The target was a bacterial HicA family toxin from a type II toxin-antitoxin system.

Target sequence: MGDEYLLARMMRSKAGWGQADLERLYLSFGFDKREGGKHSVYVHPADPRQLRATVARHTSLPTGYVQTAIRLIRLLKEIQSESDP

Starting antibody Fv, numbered sequentially along each chain (H: for heavy, L: for light, with target residues unprefixed): VH: QVQLVQSGAEVKKPGASVKVSCKASGYTVSSYLAHWVRQAPGQGLEWMGRINTYSGKTKYAPRLQDRVTMTRDTSTSTVYMELSSLRSEDTAVYYCARRLDVITEYWGQGTTVTVSS VL: DVVMTQSPLSLPVTLGQPASISCKSSQSPSELLWWIDINWFQQRPGQSPRRLIYEVDNRDSGVPDRFSGSGSGTDFTLKISRVEAEDVGVYYCMQRNPHRWTFGQGTRLEIK

Modelled complex:
């Protein structure tokens, strides 16, 4: 289970989040961090081709980064629900 | 441009089965989730289930799970929905809806299935 | 089981006037993390459904700006600021969650 509380907070307000916040969210949902440089890359093993995001290393990000994270986690939850009894 | 093309109209008798296809053409990369929705005459939309076109895994609406089977053929970018033990209340237009990414979604033109004696 | 309840079910509107359609979810607000994935669809006569709004208030590509979505808690609204003849059809709200899609019963919009 990921950090559902953090996800809910981001869903309610997409402004004011930075790379560290998104990293915490992605890692909590099982994404792996890859590569340094000017961006951090997060990839989920359940679908490495679609479940991936590149995040700029800033303390305050445009809301599009948060929107992408929410959408990727929704897709992940749909994929993971295939295992429910 | 992406286009979803479904198989043609079908007329079936009660007790038979129907298999509807939905083929994606154009640029269709990483289309992993495909949904099926039906609409009986004069009625609203009813979600039937989905298939993950990558894994082949499915999730079905509980009301239909005993009678519906969804499959895919990755080589032709086609998904299938098969409904068995047909009844007159299964008369409907059957739609496929396919997701291209975390936002974008396309719908097929619909397939009319008529179940009559 | 989630139920999405629309009102009104029939909506006659004069051309150029605003229209408003309500959709309520039966889930409690504390269970509705997925309620922000509320979609609105338009189905013109004889056509497939077309998505207008996703994630409560985002217009899909090519959707005119006279369409807007809003809502919070269990209550969601689709608004058309000025109804045009091409807007005739049935409108559905839908909640997506990881397990299923749940549609409202539909609202038929007609020009009176």
């Amino acid at each position: 289970m990921g950090d559902e509380y953090l996800l809910a907070r981001m869903m309610r307000s997409k402004a004011g989040w930075g790379q560290a916040d998104l990293e915490r969210l992605y890692l909590s949902f099982g994404f792996d961090k890859r590569e340094g440089g000017k961006h951090s890359v997060y990839v989920h093993p359940a679908d490495p081709r679609q479940l991936r995001a590149t995040v700029a290393r800033h303390t305050s990000l445009p809301t599009g980064y948060v929107q992408t994270a929410i959408r990727l986690i929704r897709l992940l939850k749909e994929i993971q629900s295939e295992s429910d009894p | 441009q992406v286009q979803l093309v479904q198989s043609g109209a079908e007329v079936k008798k009660p007790g038979a089965s129907v298999k509807v296809s939905c083929k994606a053409s154009g640029y269709t990369v990483s289309s992993y989730l495909a949904h099926w929705v039906r609409q009986a005459p004069g009625q609203g939309l009813e979600w039937m289930g989905r298939i993950n076109t990558y894994s082949g895994k499915t999730k079905y609406a509980p009301r239909l799970q005993d009678r519906v089977t969804m499959t895919r053929d990755t080589s032709t970018s086609t998904v299938y929905m098969e409904l068995s033990s047909l009844r007159s209340e299964d008369t409907a237009v059957y739609y496929c809806a396919r997701r291209l990414d975390v936002i974008t979604e396309y719908w097929g033109q619909g397939t009319t299935v008529t179940v009559s004696s | 089981d989630v139920v999405m309840t629309q009102s009104p079910l029939s909506l006659p509107v004069t051309l150029g006037q605003p229209a408003s359609i309500s959709c309520k979810s039966s889930q409690s607000p504390s269970e509705l993390l997925w309620w922000i994935d509320i979609n609105w669809f338009q189905q013109r006569p004889g056509q497939s459904p077309r998505r207008l709004i996703y994630e409560v208030d985002n217009r899909d590509s090519g959707v005119p700006d006279r369409f807007s979505g809003s809502g919070s808690g269990t209550d969601f609204t689709l608004k058309i600021s000025r109804v045009e003849a091409e807007d005739v059809g049935v409108y559905y709200c839908m909640q997506r969650n990881p397990h299923r899609w749940t549609f409202g019963q539909g609202t038929r919009l007609e020009i009176k």

All structures and effects on binding described here were computed, and none was measured.

The first mutant put tyrosine in place of H:Arg99, and predicted affinity fell far below that of the starting design, which remained the reference. The arginine, in CDR-H3, had formed a salt bridge with Glu78 on a target helix. Tyrosine could not supply that charge, a plausible cause, although the mutant's modelled placement was too uncertain to show new contacts.

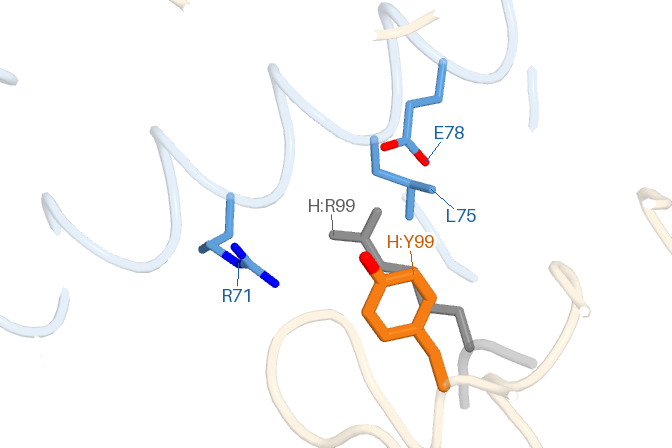
Tyrosine (orange) in place of H:Arg99 (gray), with the target's Arg71, Leu75 and Glu78 in blue. Each close-up shows one of several predicted models, with close polar atoms joined by dashes; a bond that most other predictions lack is treated as absent in the text.

Proline in place of L:Ile36, together with tyrosine in place of L:Pro98, ranked lower. The CDR-L1 isoleucine had only grazed Met11 and Arg74, whereas the CDR-L3 proline had rested against Lys77 and Glu78 and hydrogen-bonded through its backbone to Ser81. Adding and removing prolines may have reshaped both loops, but no reliable complex emerged to show it.

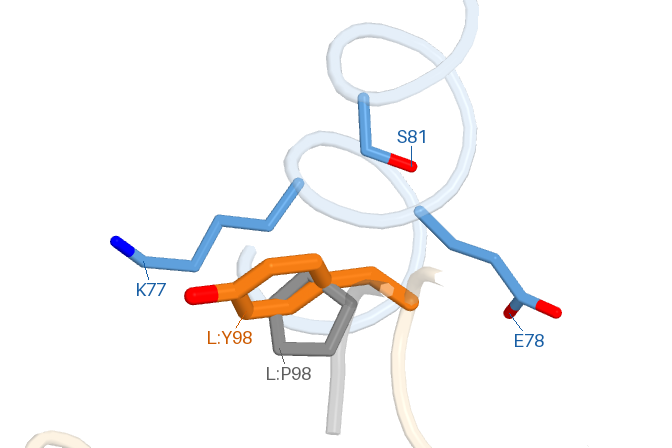
Tyrosine in place of L:Pro98, beside Lys77, Glu78 and Ser81.

Glutamine in place of H:Arg99 and isoleucine in place of L:Leu33 were jointly predicted to diminish binding. The neutral glutamine traded the Glu78 salt bridge for marginal contact with Leu75 and Glu78, while the CDR-L1 isoleucine lay against Ala8 as leucine had. The lost charge pair was therefore the likelier cause.

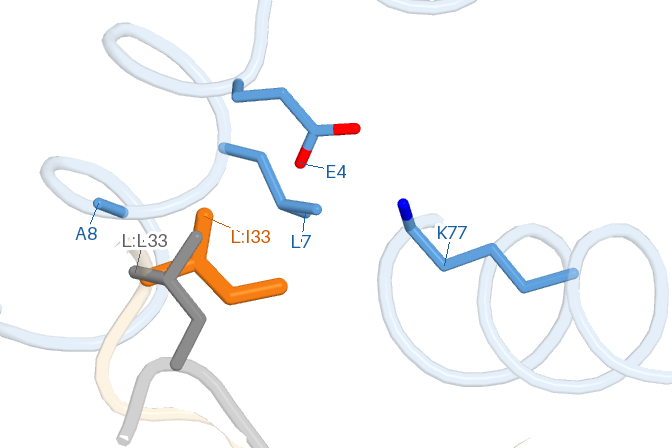
Isoleucine in place of L:Leu33, with Glu4, Leu7, Ala8 and Lys77.

With glycine in place of H:Val102, predicted affinity fell sharply. This CDR-H3 valine had nestled against Arg71, Leu72 and Leu75, and the mutant could not be placed with confidence. Removing the side chain probably uncovered that largely nonpolar patch and may also have loosened the loop.

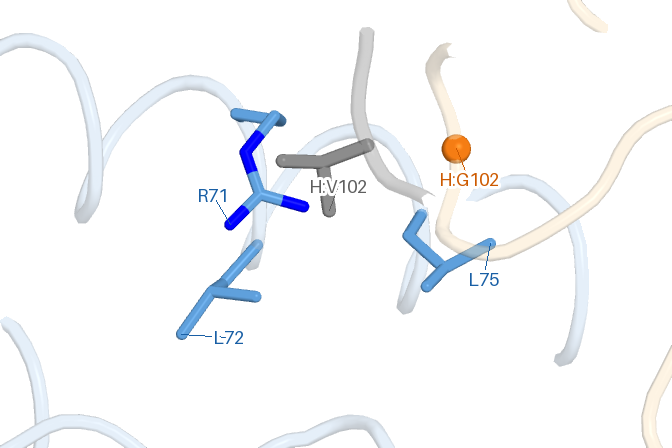
Glycine in place of H:Val102, near Arg71, Leu72 and Leu75.

Phenylalanine in place of H:Leu33 was predicted to boost binding, and this mutant became the reference. The CDR-H1 ring kept leucine's contacts with Leu75 and Glu78 and also reached Ile79, suggesting that a larger hydrophobic group covered this helix face better. In CDR-H2, H:Tyr54 gained contact with Arg49.

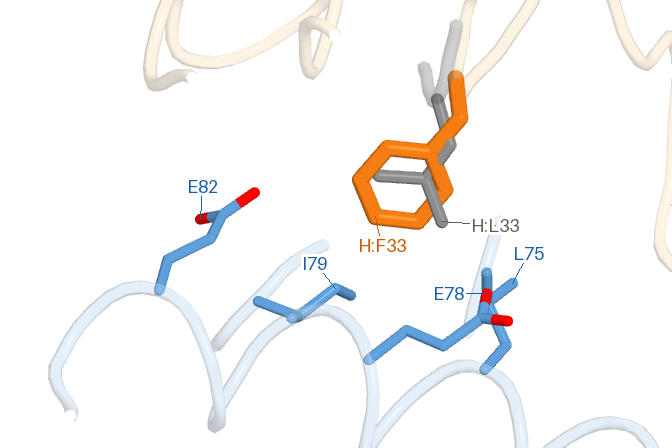
Phenylalanine in place of H:Leu33, with Leu75, Glu78, Ile79 and Glu82.

A mutant with glutamate in place of each of H:Asn52, H:Ser55 and H:Ile103, plus asparagine in place of L:Pro98, ranked far lower. In the reference, H:Asn52 had hydrogen-bonded to Glu82, H:Ser55 had brushed the same residue, H:Ile103 had leaned on Arg71, and L:Pro98 had met Lys77, Glu78 and Ser81. Two new acids near Glu82 may have repelled it, but with four swaps and no dependable structure, the cause stayed open.

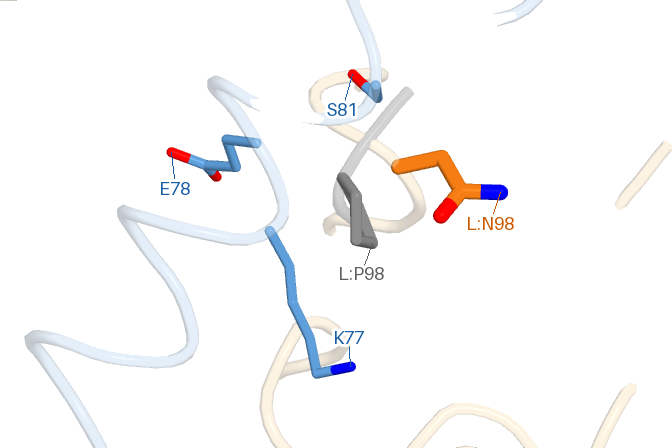
Asparagine in place of L:Pro98, overlaid on the reference pose beside Lys77, Glu78 and Ser81.

Glutamate in place of L:Asp37 was predicted to be neutral and was not kept. Either acid at this CDR-L1 position made only faint contact with Arg74. Elsewhere, L:Trp35 gained contact with Arg74, H:Tyr54 left Arg49, and the Glu78 salt bridge passed from H:Arg99 to L:Arg96, changes that may have offset one another.

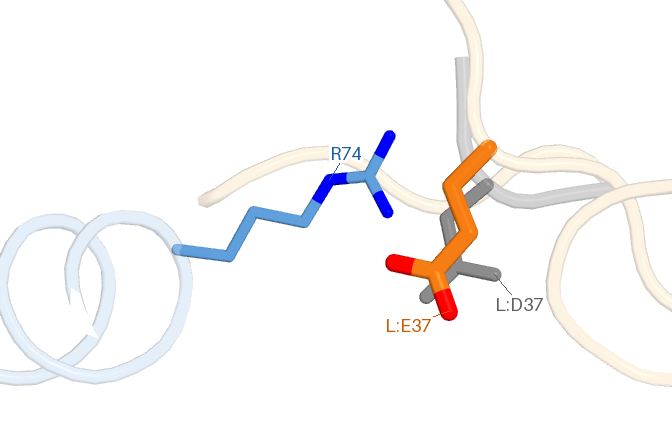
Glutamate in place of L:Asp37, next to Arg74.

The next mutant carried isoleucine in place of L:Leu32, phenylalanine in place of L:Trp35, serine in place of L:Ile36 and lysine in place of L:His99. Predicted affinity rose, and all four swaps entered the reference. Serine hydrogen-bonded to Arg74 through both backbone and side chain, where isoleucine had scarcely reached it, and L:Ile32 newly skimmed Ala8, Met11 and Arg12. Neither ring at L:35 held a lasting contact, the lysine gave up histidine's contact with Ser81, and L:Trp34 left Leu7 and Met11. The bonds to Arg74 offered the clearest explanation, but the serine was never tested alone.

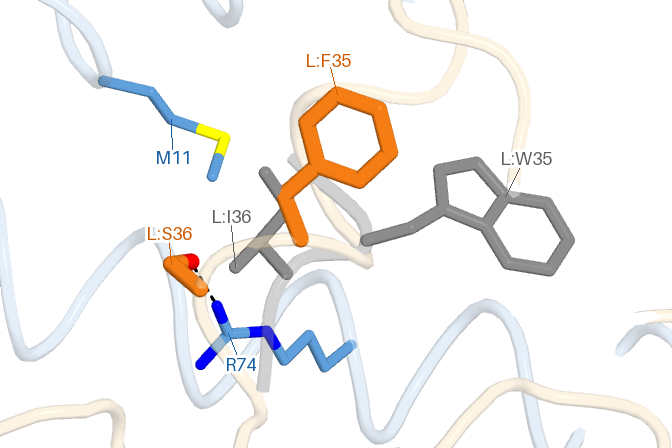
Phenylalanine in place of L:Trp35 and serine in place of L:Ile36, with Met11 and Arg74 and the old binder overlaid on the new pose.

Isoleucine in place of L:Leu33, now on its own, left predicted affinity about level, so leucine stayed. In this reference, leucine lay against Leu7, Met11, Arg74 and Lys77, with a backbone hydrogen bond to Arg74. Isoleucine kept these and added Ile70 and Ile73, while L:Glu31 formed a salt bridge with Lys77 and L:Trp34 met Glu78. The contacts did not explain why this brought no gain.

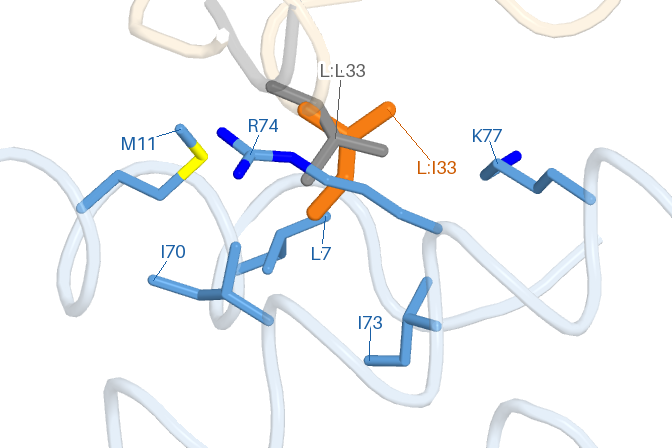
Isoleucine in place of L:Leu33, among Leu7, Met11, Ile70, Ile73, Arg74 and Lys77.

Glutamine in place of L:Trp34 ranked alongside the reference and was set aside. The tryptophan had lain against Arg74 and Lys77, whereas glutamine only grazed Glu4 and Lys77, and L:Leu33 picked up Ala8. The large ring thus appeared dispensable.

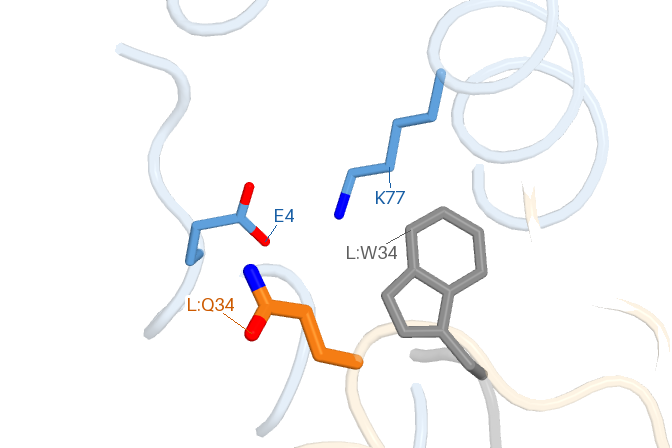
Glutamine in place of L:Trp34, with Glu4 and Lys77 and the old binder overlaid on the new pose.

Leucine in place of both H:Arg50 and H:Arg99 was predicted to be strongly deleterious. H:Arg50, in CDR-H2, had hydrogen-bonded to Ser81 and the backbone of Glu78, while H:Arg99 had paired with the Glu78 carboxylate. Of these, only a slight touch between H:Leu50 and Glu78 survived, and H:Tyr32 also lost a hydrogen bond to Gln50. The site seemed to favor long, positively charged donors, though the two swaps' effects could not be separated.

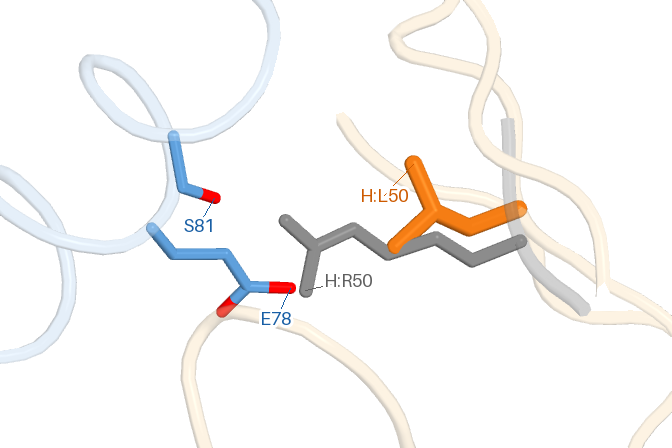
Leucine in place of H:Arg50, near Glu78 and Ser81.

Predicted affinity hardly moved with glutamine in place of H:Val102, and the reference stood. Valine had contacted Arg71 and Leu75, while glutamine contacted Arg71 and Leu72. Set beside the glycine result, this suggested that the position needed a side chain to fill the space but could tolerate a polar tip.

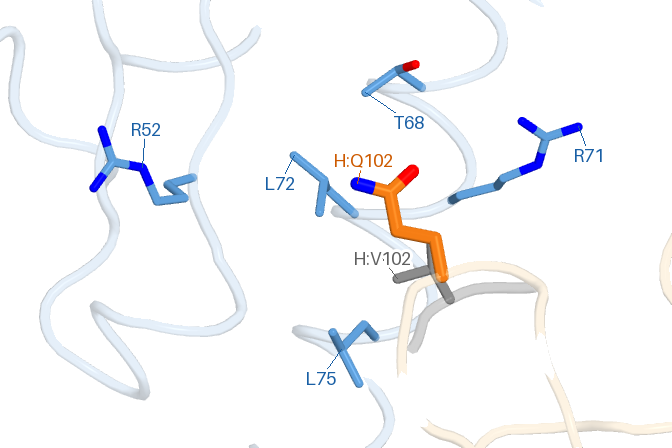
Glutamine in place of H:Val102, with Arg52, Thr68, Arg71, Leu72 and Leu75.

Serine in place of H:Tyr32, asparagine in place of H:Lys57, tyrosine in place of H:Lys59 and isoleucine in place of L:Leu33 were together predicted to be neutral, and none was kept. Serine lost the hydrogen bond to Gln50 and most contact with Gln50 and Leu75, and H:Tyr59 lost lysine's hold on Ser81. However, asparagine added a hydrogen bond to Glu82, isoleucine reached Ile70 and Ile73 while leaving Met11, and L:Glu31 again paired with Lys77. Gains and losses may have cancelled.

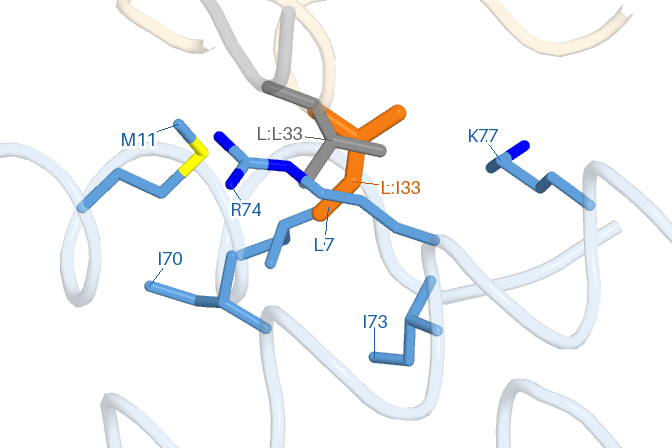
Isoleucine in place of L:Leu33, shown with Leu7, Met11, Ile70, Ile73, Arg74 and Lys77.

With phenylalanine in place of L:Trp34 and tyrosine in place of L:Asp37, predicted affinity was lower. Phenylalanine did not keep tryptophan's contacts with Arg74 and Lys77, tyrosine sat against Arg74 as aspartate had, and L:Phe35 gained Met11. Since glutamine had replaced the tryptophan without cost, losing the acid beside Arg74 was a reasonable but unproven explanation.

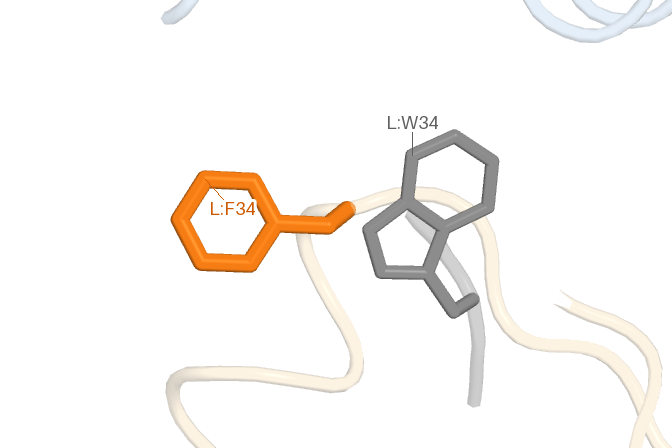
Phenylalanine in place of L:Trp34, with the old binder overlaid on the new pose and no target residue near enough to draw.

Tyrosine in place of L:Leu33 was predicted to be deleterious. Leucine's contacts with Leu7, Met11, Arg74 and Lys77 disappeared, along with its backbone hydrogen bond, although H:Tyr54 gained Asp47. A site that accepted leucine and isoleucine was probably a poor fit for the bulkier, more polar ring.

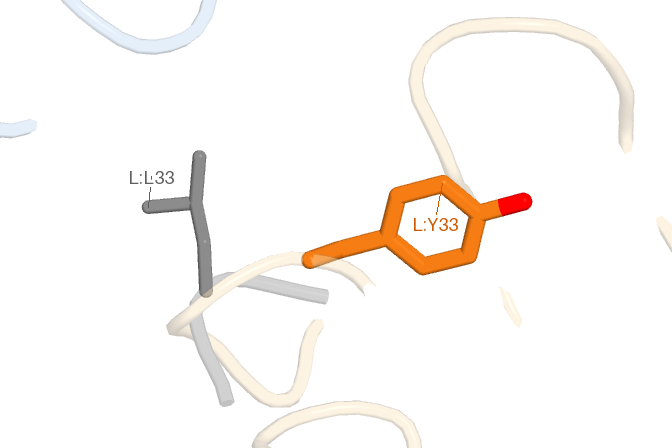
Tyrosine in place of L:Leu33, with the old binder superimposed on the new pose and no target residue within drawing range.

Leucine in place of both H:Phe33 and L:Ile32, tryptophan in place of L:Phe35 and isoleucine in place of L:Ser36 gave a mutant that ranked lower. These swaps restored the starting sequence except for L:Lys99. H:Leu33 touched Leu75 and Glu78 but missed Ile79, L:Ile36 lost the hydrogen bonds to Arg74, and H:Lys59 lost its bond to Ser81. Despite new contacts from H:Tyr54 and H:Val102, the result supported the four earlier swaps as a group.

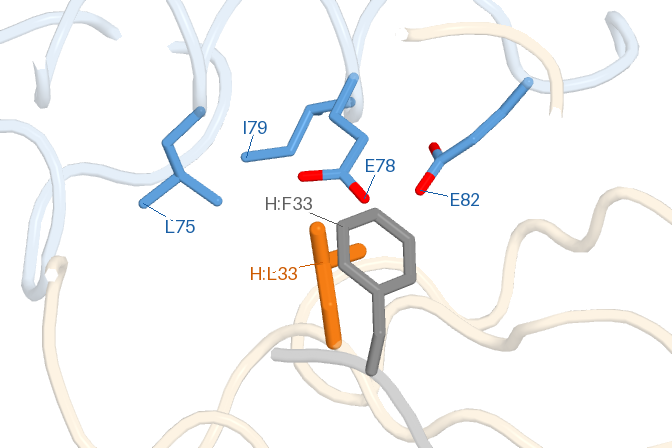
Leucine in place of H:Phe33, with Leu75, Glu78, Ile79 and Glu82.

For isoleucine in place of H:Phe33 with histidine in place of L:Pro98, predicted affinity was much lower. Phenylalanine had pressed against Glu78 and Ile79, but the shorter, branched isoleucine only skimmed Glu78 and Glu82, and H:Tyr32 lost Leu75. Histidine preserved proline's contacts and its backbone bond to Ser81. That pointed toward the heavy-chain swap, without excluding a cost from losing proline's rigidity.

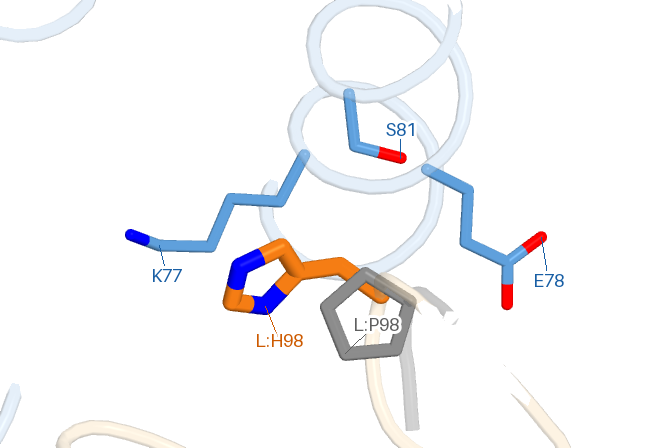
Histidine in place of L:Pro98, beside Lys77, Glu78 and Ser81.

Leucine in place of H:Val102 and aspartate in place of L:Glu31 were predicted to be beneficial as a pair, and both were kept. Leucine lay against Arg71 and Leu72, where valine had met Arg71 and Leu75, and neither acid at L:31 engaged the target consistently. Glutamine had reached the same residues without a gain, so leucine's nonpolar end may have suited Leu72 better, although the swap was not isolated.

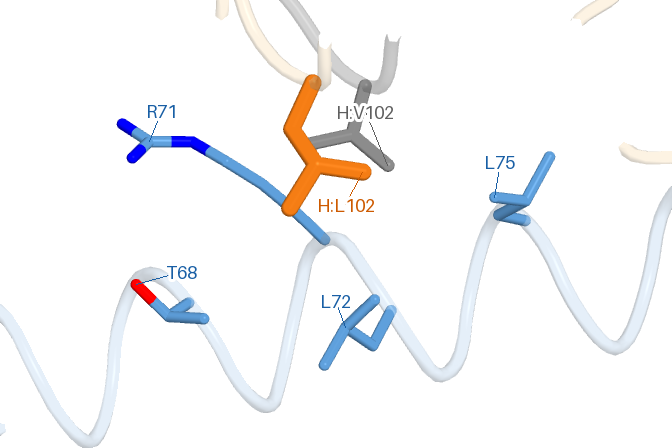
Leucine in place of H:Val102, with Thr68, Arg71, Leu72 and Leu75.

That mutant was the best overall and ranked far higher than the start, with moderate confidence in its modelled interface. It carried H:Phe33, H:Leu102, L:Asp31, L:Ile32, L:Phe35, L:Ser36 and L:Lys99.

Final sequence: VH: QVQLVQSGAEVKKPGASVKVSCKASGYTVSSYFAHWVRQAPGQGLEWMGRINTYSGKTKYAPRLQDRVTMTRDTSTSTVYMELSSLRSEDTAVYYCARRLDLITEYWGQGTTVTVSS VL: DVVMTQSPLSLPVTLGQPASISCKSSQSPSDILWFSDINWFQQRPGQSPRRLIYEVDNRDSGVPDRFSGSGSGTDFTLKISRVEAEDVGVYYCMQRNPKRWTFGQGTRLEIK

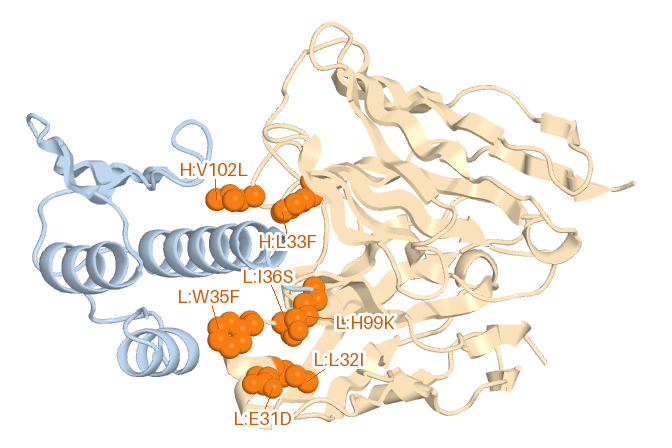
The whole final complex, with the target in pale blue, the binder in pale orange and side chains that differ from the start as orange spheres.

Overall, the predictions favored a binder that covered the target's helical stretch from Arg71 to Glu82, matching both its nonpolar patches and its charges. They favored an aromatic ring at H:33 over Leu75 and Ile79, and a space-filling side chain at H:102 against Arg71 and Leu72, leucine in the best design. At L:33, leucine and isoleucine ranked alike, although that contact did not persist in the final model.

Around Arg71 and Arg74, the favored partners were acids and small hydrogen-bonding groups. L:Asp37 and L:Glu55 formed salt bridges there in the final model, and L:Ser36 had bonded to Arg74 in earlier ones. Glu78, Ser81 and Glu82 called for positive charges and hydrogen-bond donors, supplied by H:Arg50, H:Asn52, H:Lys59 and an arginine paired with Glu78, which was H:Arg99 at first and L:Arg96 at the end. H:Tyr32 and H:Tyr54 reached the loop at Arg49 and Gln50, though H:Tyr32 was replaceable in one combination.

The predictions argued against replacing H:Arg99 with an uncharged residue, and against glycine at H:102 or tyrosine at L:33. Less directly, because the evidence came from combined swaps, they disfavored acids facing Glu82, leucine at H:50, isoleucine at H:33, tyrosine at L:37 and the loss of L:Pro98.